Sequential substitutions in a nanobody against ABC-three component system middle component 5 from Aeromonas

The target was ABC-three component system middle component 5 from Aeromonas, possibly a single domain of it: MLIYHPAFDAYHCILRMLAILNISNDIEVERARILDFYITFPSAASKIKMPIDLKMLKKEAKEHANIYRDPINPRATFREMQHIQEAAIKTLAATNMICKQGLKQGRMIITGSNQHTELTSSVTSFIDKMSPFIYILIQELSLIPLRGESGLKYRTNLMEYRYDTIKTNI
The starting binder was a nanobody (VHH), the first reference: QVQLQESGGGLVQPGGSLRLSCAASGSSFSIRFAGWYRQVPGKERELVATINGYGGTLFADSARGRFTISRGNAKNTVYLQMNNLKPEDTAVYYCWSGFWNSGGRPTWGQGTQVTVSS

Computed backbone of the complex, before any changes:
């Protein structure tokens, strides 16, 4: 049976990316993709290597499980989301909601354009309906440094991080 | 732009109650998605309660069952009702709100002191 999931819905992904930009008006594309994953699969946060001050979020994440919609393999699901996420980000750039030059540098930088009144209304409603847990989760995760031994990429294990800092290795 | 002002803090005996208020000032923005954090000197800021634009809530374990969060009728104020207060609830309480139309950033208040002492 085919089950619709908003993780793979392009319009829903645009709403999620704009909610992320509501928290940070200048953000790395890689960070935005990671945060987007947790908006769609908040229970996966129970597996994040959390800083001590955020451990309550791991406990709360378990209450957001969805046995039929939650990914069996988070890394594989995150990889499958990439084309939808990239399409959403490119749409935001094409409509001048984020800076095209910033995107070439791997950053999403809000332009402040209000060209799309219906979209603005939809984003406001989406944020208003967002689970308080999900909003707090992405707000707190957005403050963790993206890279490094204690960075968000290491803590989430959703994307490759071993080569972010060049080291003598095997 | 939009500023948040907390009020209602003060000194109270254990077992007592306080009602904290958080009001938006400046333009006519509504407080829709909002929450409360608290901080004890020397410790990290701790989430207390959150309310979304449709009334959904989240409480920290330390607050669940004793505190409630609500919005005022005019939707420019958020309240934290704190009952059965304990010495461990002593902290500076900060409200915050996410305003989509205010530039897409959460706004924080300056804090109000709550002291629970016999």
């Amino acid at each position: 049976m085919l089950i619709y999931h908003p993780a793979f819905d392009a319009y829903h992904c645009i709403l999620r990316m704009l909610a992320i930009l509501n928290i940070s008006n200048d953000i790395e594309v890689e960070r935005a993709r990671i945060l987007d994953f947790y908006i769609t699969f908040p229970s996966a946060a129970s597996k994040i290597k959390m800083p001590i001050d955020l451990k309550m979020l791991k406990k709360e994440a378990k209450e957001h499980a969805n046995i039929y919609r939650d990914p069996i393999n988070p890394r594989a699901t995150f990889r499958e989301m990439q084309h939808i996420q990239e399409a959403a980000i490119k749409t935001l750039a094409a409509t001048n909601m984020i800076c095209k030059q910033g995107l070439k540098q791997g950053r999403m930088i809000i332009t402040g354009s209000n060209q799309h009144t219906e979209l603005t209304s939809s984003v406001t409603s989406f944020i208003d309906k967002m689970s308080p847990f999900i909003y707090i989760l992405i707000q707190e995760l957005s403050l963790i440094p993206l890279r490094g031994e204690s960075g968000l990429k290491y803590r989430t294990n959703l994307m490759e991080y071993r080569y972010d800092t060049i080291k003598t290795n095997i | 732009q939009v500023q948040l002002q907390e009020s209602g803090g003060g000194l109270v005996q254990p077992g007592g109650s306080l009602r904290l208020s958080c009001a938006a000032s400046g333009s006519s923005f509504s407080i829709r998605f909002a929450g409360w954090y608290r901080q004890v000197p020397g410790k990290e800021r701790e989430l207390v309660a959150t309310i979304n634009g449709y009334g959904g809530t989240l409480f920290a374990d330390s607050a669940r069952g004793r505190f409630t969060i609500s919005r005022g009728n005019a939707k420019n104020t958020v309240y934290l009702q704190m009952n059965n207060l304990k010495p461990e609830d002593t902290a500076v309480y900060y409200c915050w709100s996410g305003f989509w139309n205010s530039g897409g950033r959460p706004t924080w208040g300056q804090g109000t002191q709550v002291t629970v002492s016999s």
All structures and binding outcomes below were computed by a structure prediction model; none was measured in an assay.

The first candidate carried F33I + F99M + P106T, numbered, like all residues here, by position along each chain. Binding after F33I + F99M + P106T was predicted to be stronger, and the candidate became the reference. In CDR1, F33 had rested on target M130, P132 and Y135, whereas I33 kept only Y135. In CDR3, residue 99 grazed target N22 as either phenylalanine or methionine. P106 had made only slight contacts with I23, Y135 and Q139, and T106 formed a hydrogen bond to Y135. Binder L58 also reached target I136. The polar threonine may have helped by offering a hydrogen-bonding group that proline's side chain lacks, but the three substitutions were not separated.

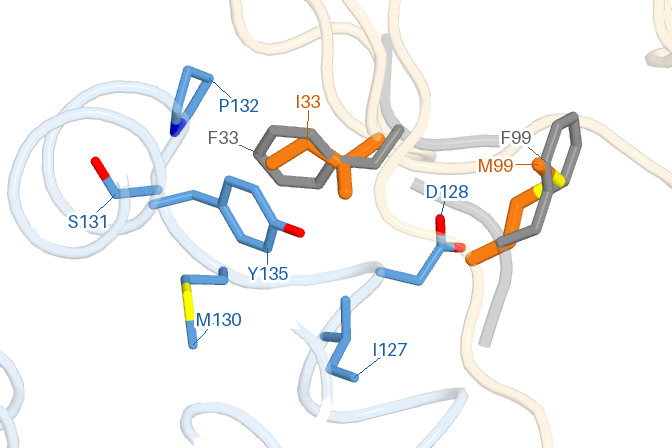
Close-up of F33I and F99M, with the old side chains gray, the new ones orange and target residues I127, D128, M130, S131, P132 and Y135 blue. Each close-up shows one of several predicted models, with close polar atoms joined by dashes; only those that persist from model to model count as bonds in the text.

The next candidate carried S102L alone, in CDR3. The modelled reading of S102L was a probable gain in affinity, and it was carried forward as the reference. S102 had held no steady contact with the target; L102 lay against target Q115. As a single substitution, the predicted gain belongs to it. The likely reason is size: leucine extends further than serine and offers more surface for contact.

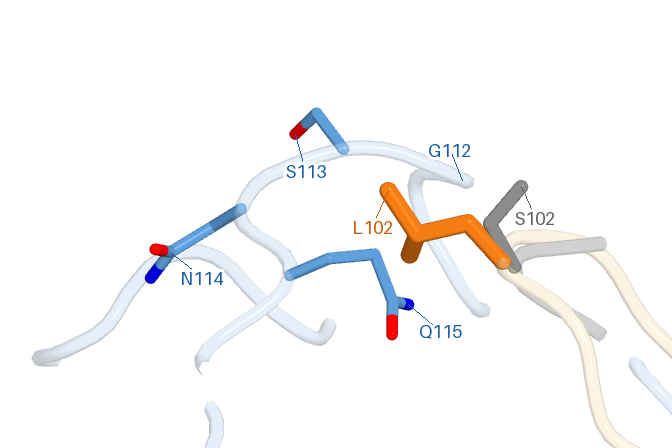
Close-up of S102L with target residues G112, S113, N114 and Q115.

I33V + N52R + G98S followed, touching all three CDRs. Binding of this candidate was predicted to be far worse than that of the reference, which was kept. In the reference, I33 sat against target I127 and Y135, the N52 side chain hydrogen-bonded to the backbone of M130 while also touching P132, and G98 brushed N22 and Y135. With the substitutions in place, the model could not settle on a binding arrangement. Arginine is larger than asparagine and charged, so it may not have fitted where N52 had been, though the loss cannot be pinned on one change.

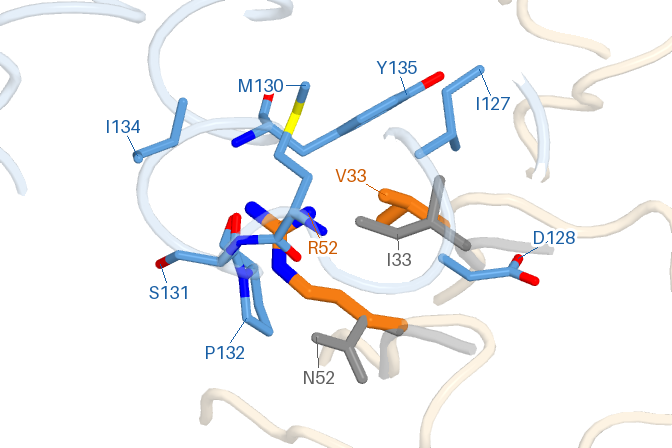
Close-up of N52R and I33V laid onto the earlier design's pose, with target residues I127, D128, M130, S131, P132, I134 and Y135.

The following candidate combined L58P + F59L in CDR2 with G98I in CDR3. Binding after L58P + F59L + G98I was predicted to be much weaker, so the reference stayed. L58 had been a broad contact, lying over target E60, P132, F133 and I136. F59 only skimmed M56, and G98 only skimmed N22 and Y135. No reliable placement was predicted for the new side chains. Proline is smaller than leucine and restricts the backbone, so loss of the L58 contact is a plausible contributor, but the three effects were not isolated.

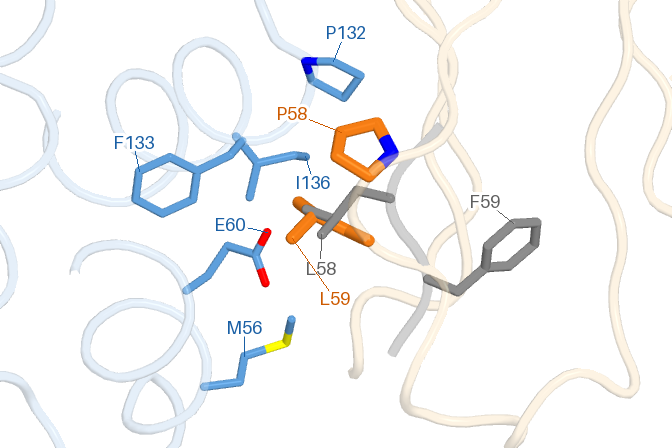
Close-up of L58P and F59L laid onto the earlier design's pose, with target residues M56, E60, P132, F133 and I136.

A CDR3 candidate then carried L102A + G103P + R105L. The modelled reading was a probable loss in affinity, and the reference was unchanged. A102 no longer held the Q115 contact made by L102, and binder W100 lost its contact with target I110. P103 grazed I110, much as G103 had grazed I110 and G112. The hydrogen bond between the backbones of residue 105 and target N22 survived the change to leucine. The small alanine probably gave up contact surface that leucine had supplied, in keeping with the earlier S102L result, although the other two substitutions may also have contributed.

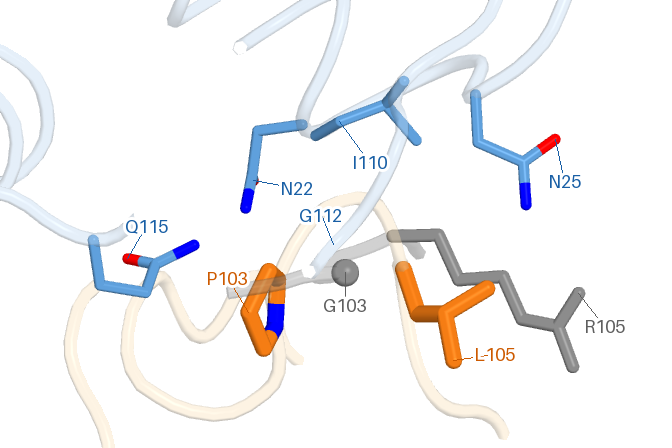
Close-up of R105L and G103P with target residues N22, N25, I110, G112 and Q115.

N52R returned in the next candidate, now with G56S in CDR2 and W100R in CDR3. Binding of the N52R + G56S + W100R candidate was predicted to be far worse than that of the reference, which was retained. Before the change, N52 made its hydrogen bond to the M130 backbone and touched P132, G56 brushed P132, and W100 covered L18, N22, I110, T120 and V123. Afterwards the model gave no dependable position for any of the three. Losing the compact, neutral N52 side chain may again have mattered, but W100R and G56S changed at the same time.

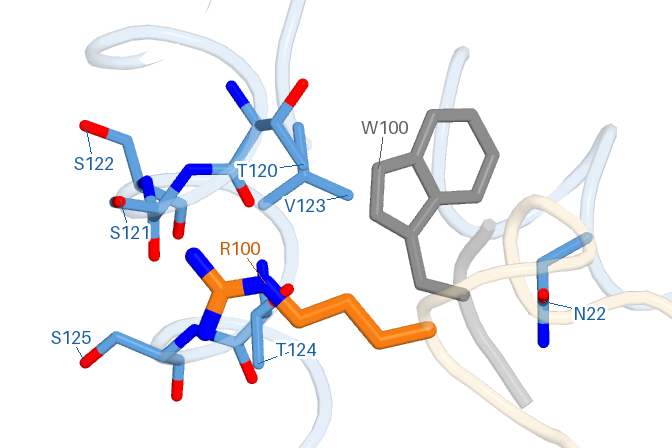
Close-up of W100R laid onto the earlier design's pose, with target residues N22, T120, S121, S122, V123, T124 and S125.

The candidate after that carried I33L + T57R. Binding after I33L + T57R was predicted to be much weaker, and the reference did not change. Here the binding arrangement remained defined. L33 kept Y135 but lost I127, and residue 57 in CDR2 grazed P132 both before and after. Elsewhere, binder R64 gained a salt bridge with target E60, while R32 lost its contact with T124. These modest shifts do not account for so large a predicted drop.

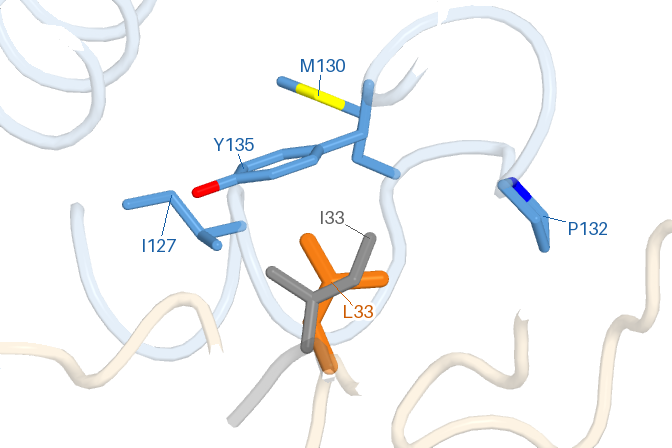
Close-up of I33L with target residues I127, M130, P132 and Y135.

G53P + N101F came next, pairing CDR2 with CDR3. The modelled reading was a probable gain in affinity, and this candidate became the reference. G53 had shared a backbone-to-backbone hydrogen bond with target D128; P53 instead rested against D128. N101 had grazed Q115, and F101 grazed T124. T106 also lost a backbone-to-backbone hydrogen bond with N22. With two hydrogen bonds gone and little gained in return, the contacts do not explain the improvement, and neither substitution can be credited alone.

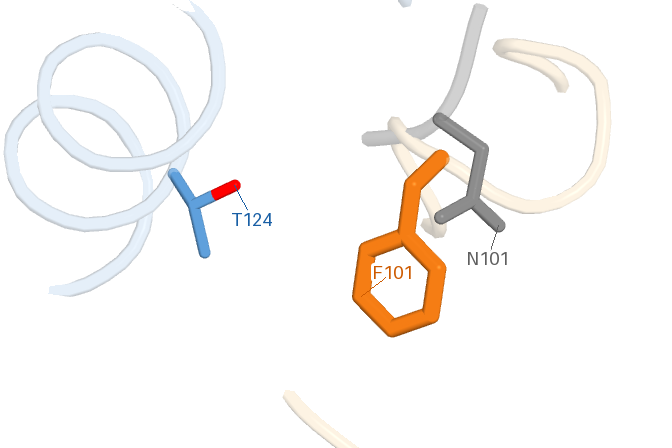
Close-up of N101F with target residue T124.

Another candidate combined N52R + P53A in CDR2 with G98L in CDR3. Its binding was predicted to be far worse than that of the reference, which was kept. The reference had the N52 hydrogen bond to the M130 backbone and its contact with P132, P53 against D128, and G98 lightly touching Y135. None of the replacements was placed with confidence. Every candidate with N52R had so far fallen sharply, which fits a site poorly suited to a long, charged side chain, but other substitutions were present each time.

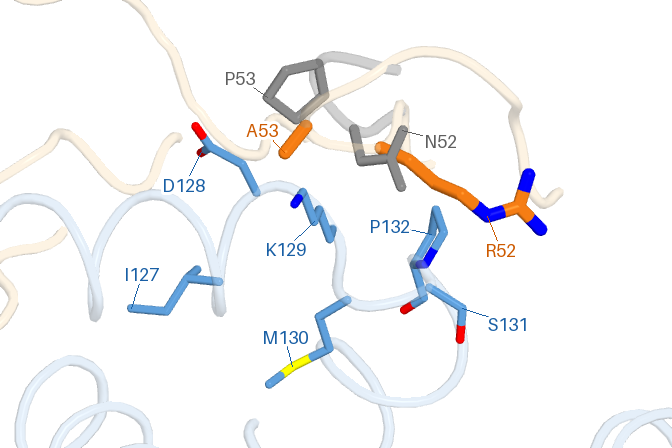
Close-up of N52R and P53A laid onto the earlier design's pose, with target residues I127, D128, K129, M130, S131 and P132.

P53A + W100R was then tested without N52R. Binding after P53A + W100R was predicted to be weaker, and the reference stayed in place. A53 still rested on D128. The backbone of W100 had hydrogen-bonded to N22 while its side chain covered N22, T120 and V123; R100 only skimmed T124. The aromatic surface lost at position 100 could have contributed, but the smaller side chain at position 53 was not tested separately.

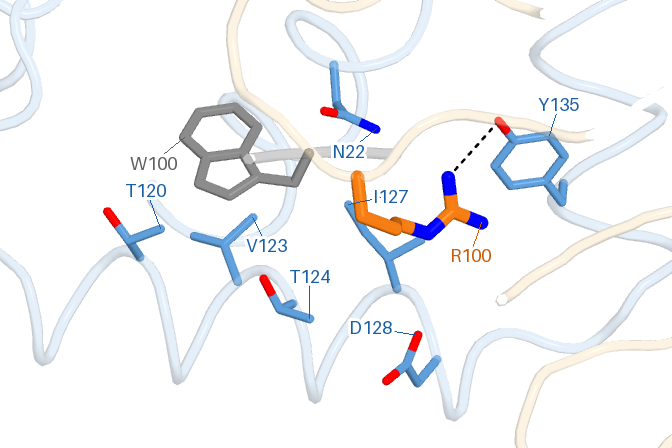
Close-up of W100R with target residues N22, T120, V123, T124, I127, D128 and Y135.

The next candidate placed I33L in CDR1 and G104W in CDR3. The modelled reading of I33L + G104W was a probable, and large, loss in affinity, so the reference was retained. I33 had been sitting on Y135, and G104 had made light contact with L21, N22, I23 and N25. The model found no trustworthy arrangement for either replacement. Tryptophan is far bulkier than glycine and may have crowded this close-lying stretch, though I33L could equally have contributed.

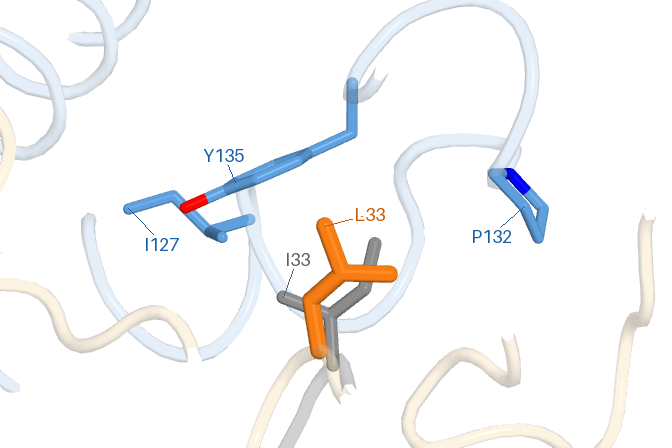
Close-up of I33L laid onto the earlier design's pose, with target residues I127, P132 and Y135.

W100R appeared again, this time with P53F and G104E. Binding of the P53F + W100R + G104E candidate was predicted to be better than that of the reference, and it became the new one. F53 continued to rest on D128. R100 again gave up the tryptophan's contacts for a slight touch on T124, and E104 only grazed N22. M99, unchanged itself, now lay against N22. Phenylalanine offers more surface than proline, which may have helped at position 53. Since W100R had also been present in a weaker candidate, its effect appears to depend on its companions, and the gain belongs to the set.

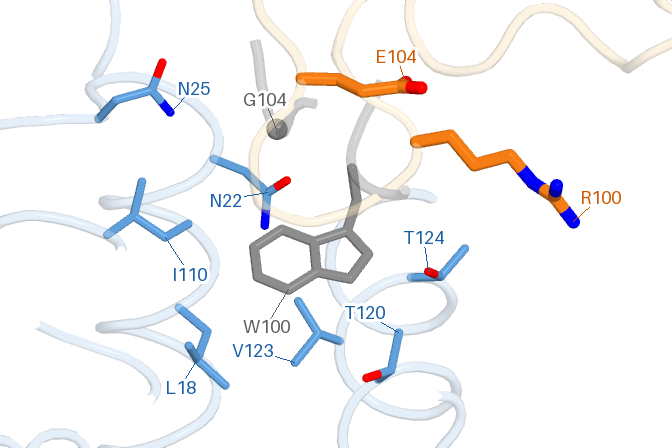
Close-up of W100R and G104E with target residues L18, N22, N25, I110, T120, V123 and T124.

F53L + G56D + G98T formed the following candidate. Binding after these substitutions was predicted to be weaker, and the reference was kept. Several contacts were held or added: L53 stayed on D128, D56 rested on P132, T98 rested on Y135, and I33 regained I127. Against this, M99 lost its contact with N22. The added contacts did not bring a predicted benefit, and the lost one may explain part of the decline.

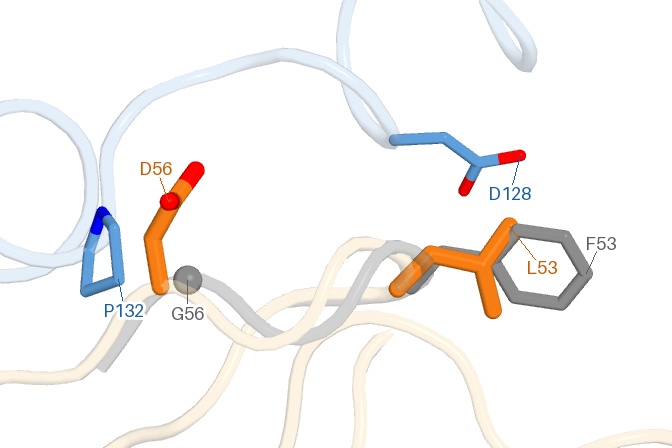
Close-up of F53L and G56D with target residues D128 and P132.

G98E was then tested by itself. The modelled reading of G98E was a probable loss in affinity, leaving the reference unchanged. G98 had only brushed Y135, whereas E98 formed hydrogen bonds to N22 and Y135 and lay against Y135. M99 again came away from N22. On contacts alone E98 looked richer, so the picture does not fully explain the result; a large, charged side chain in place of glycine may have carried a cost that outweighed the new bonds.

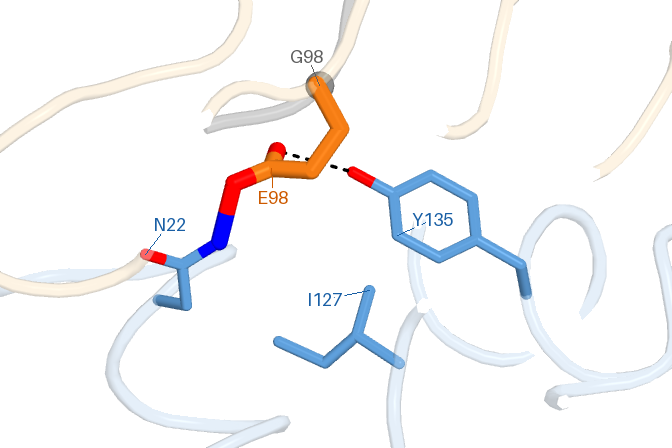
Close-up of G98E with target residues N22, I127 and Y135.

A conservative pair, I33V + I51L, came next. Binding of this candidate was predicted to be far worse than that of the reference, which stayed. I33 had rested on Y135, while I51 in CDR2 had no steady contact with the target. Neither new side chain was placed reliably. Valine is slightly smaller than isoleucine, but so small a difference hardly explains the size of the drop, and I51L may have acted indirectly.

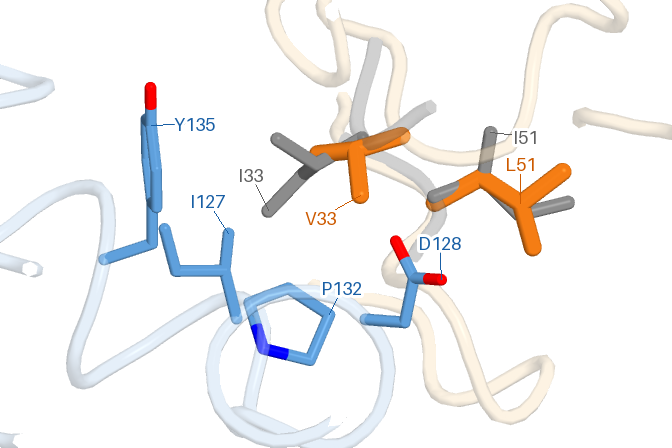
Close-up of I33V and I51L laid onto the earlier design's pose, with target residues I127, D128, P132 and Y135.

M99I was a single substitution in CDR3. Binding after M99I was predicted to be weaker, and the reference was retained. M99 had lain against N22; I99 only grazed it. Both side chains are nonpolar, so the likely difference is shape: methionine is longer and unbranched, and may reach N22 more fully.

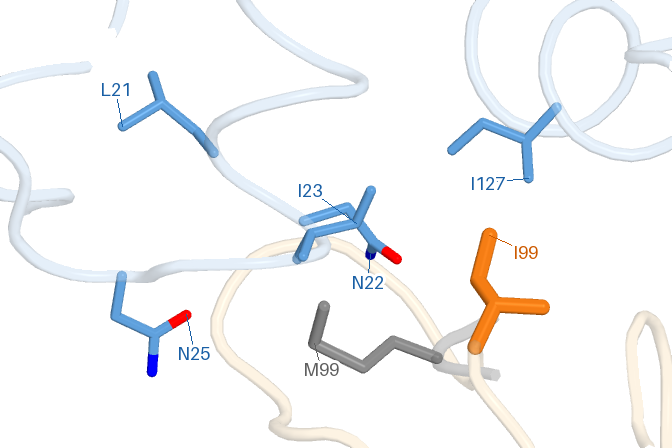
Close-up of M99I with target residues L21, N22, I23, N25 and I127.

The candidate R32D + G56S + W96L altered all three CDRs. The modelled reading was a probable, and large, loss in affinity, and the reference was unchanged. R32 had formed a salt bridge with target D128, G56 had brushed P132, and W96 had rested on Y135 and I136. No confident arrangement remained. R32D would put a negative charge near a negative target residue, a likely source of repulsion, while W96L removed aromatic surface; their shares cannot be separated.

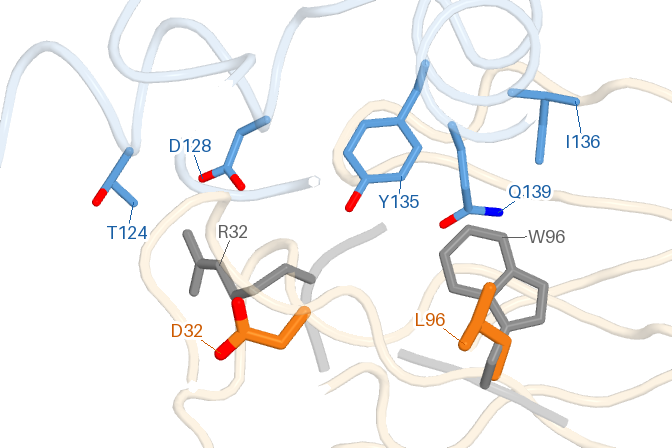
Close-up of R32D and W96L laid onto the earlier design's pose, with target residues T124, D128, Y135, I136 and Q139.

The best design overall was therefore the P53F + W100R + G104E candidate, predicted to bind far better than the starting nanobody: QVQLQESGGGLVQPGGSLRLSCAASGSSFSIRIAGWYRQVPGKERELVATINFYGGTLFADSARGRFTISRGNAKNTVYLQMNNLKPEDTAVYYCWSGMRFLGERTTWGQGTQVTVSS

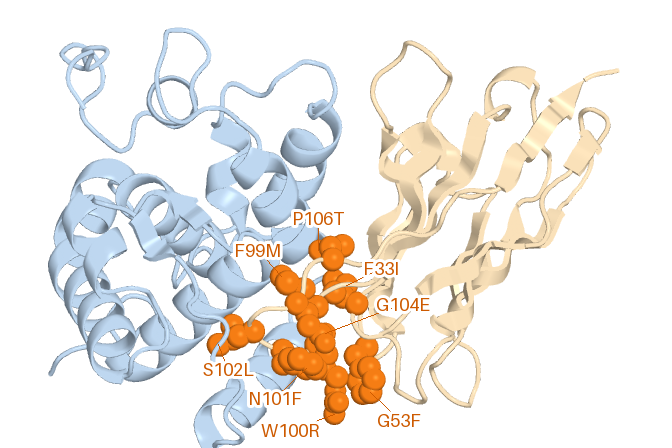
The whole final complex, with the target pale blue, the binder pale orange and the side chains that differ from the start shown as orange spheres.

Taken together, the predictions favor a binder that matches the target's charges around a nonpolar center. Target D128, E60 and E140 were paired with binder R32, R64 and R45, and target K59 with D61. Positive side chains therefore suit the first three sites and a negative one the last, though only R32 was varied, and only alongside other changes. At the center, L47, L58 and W96 covered parts of M56, P132 and I136, with W96 also on Y135. These positions call for nonpolar side chains, aromatic at 96; the candidates that changed L58 or W96 fell sharply, but never through that change alone.

Position 33 did best as isoleucine against Y135, since every candidate with valine or leucine there was far worse, always with a partner substitution. Position 52 favors asparagine, which reaches the M130 backbone; arginine is best avoided. Position 53 accepted proline and then phenylalanine against D128 in improved candidates, while those with alanine or leucine declined, again in combination.

In CDR3, the clearest evidence supports leucine at 102, which rested on L18 and I110 in the final design, and methionine at 99 against N22. Glycine at 98 should be kept: glutamate alone was unfavorable there, and every combination that replaced this glycine also declined. Arginine at 100 is acceptable only in the right company. Extra contacts were not a dependable guide, as G98E showed, so a new bond is best weighed against the neighboring contacts it may disturb.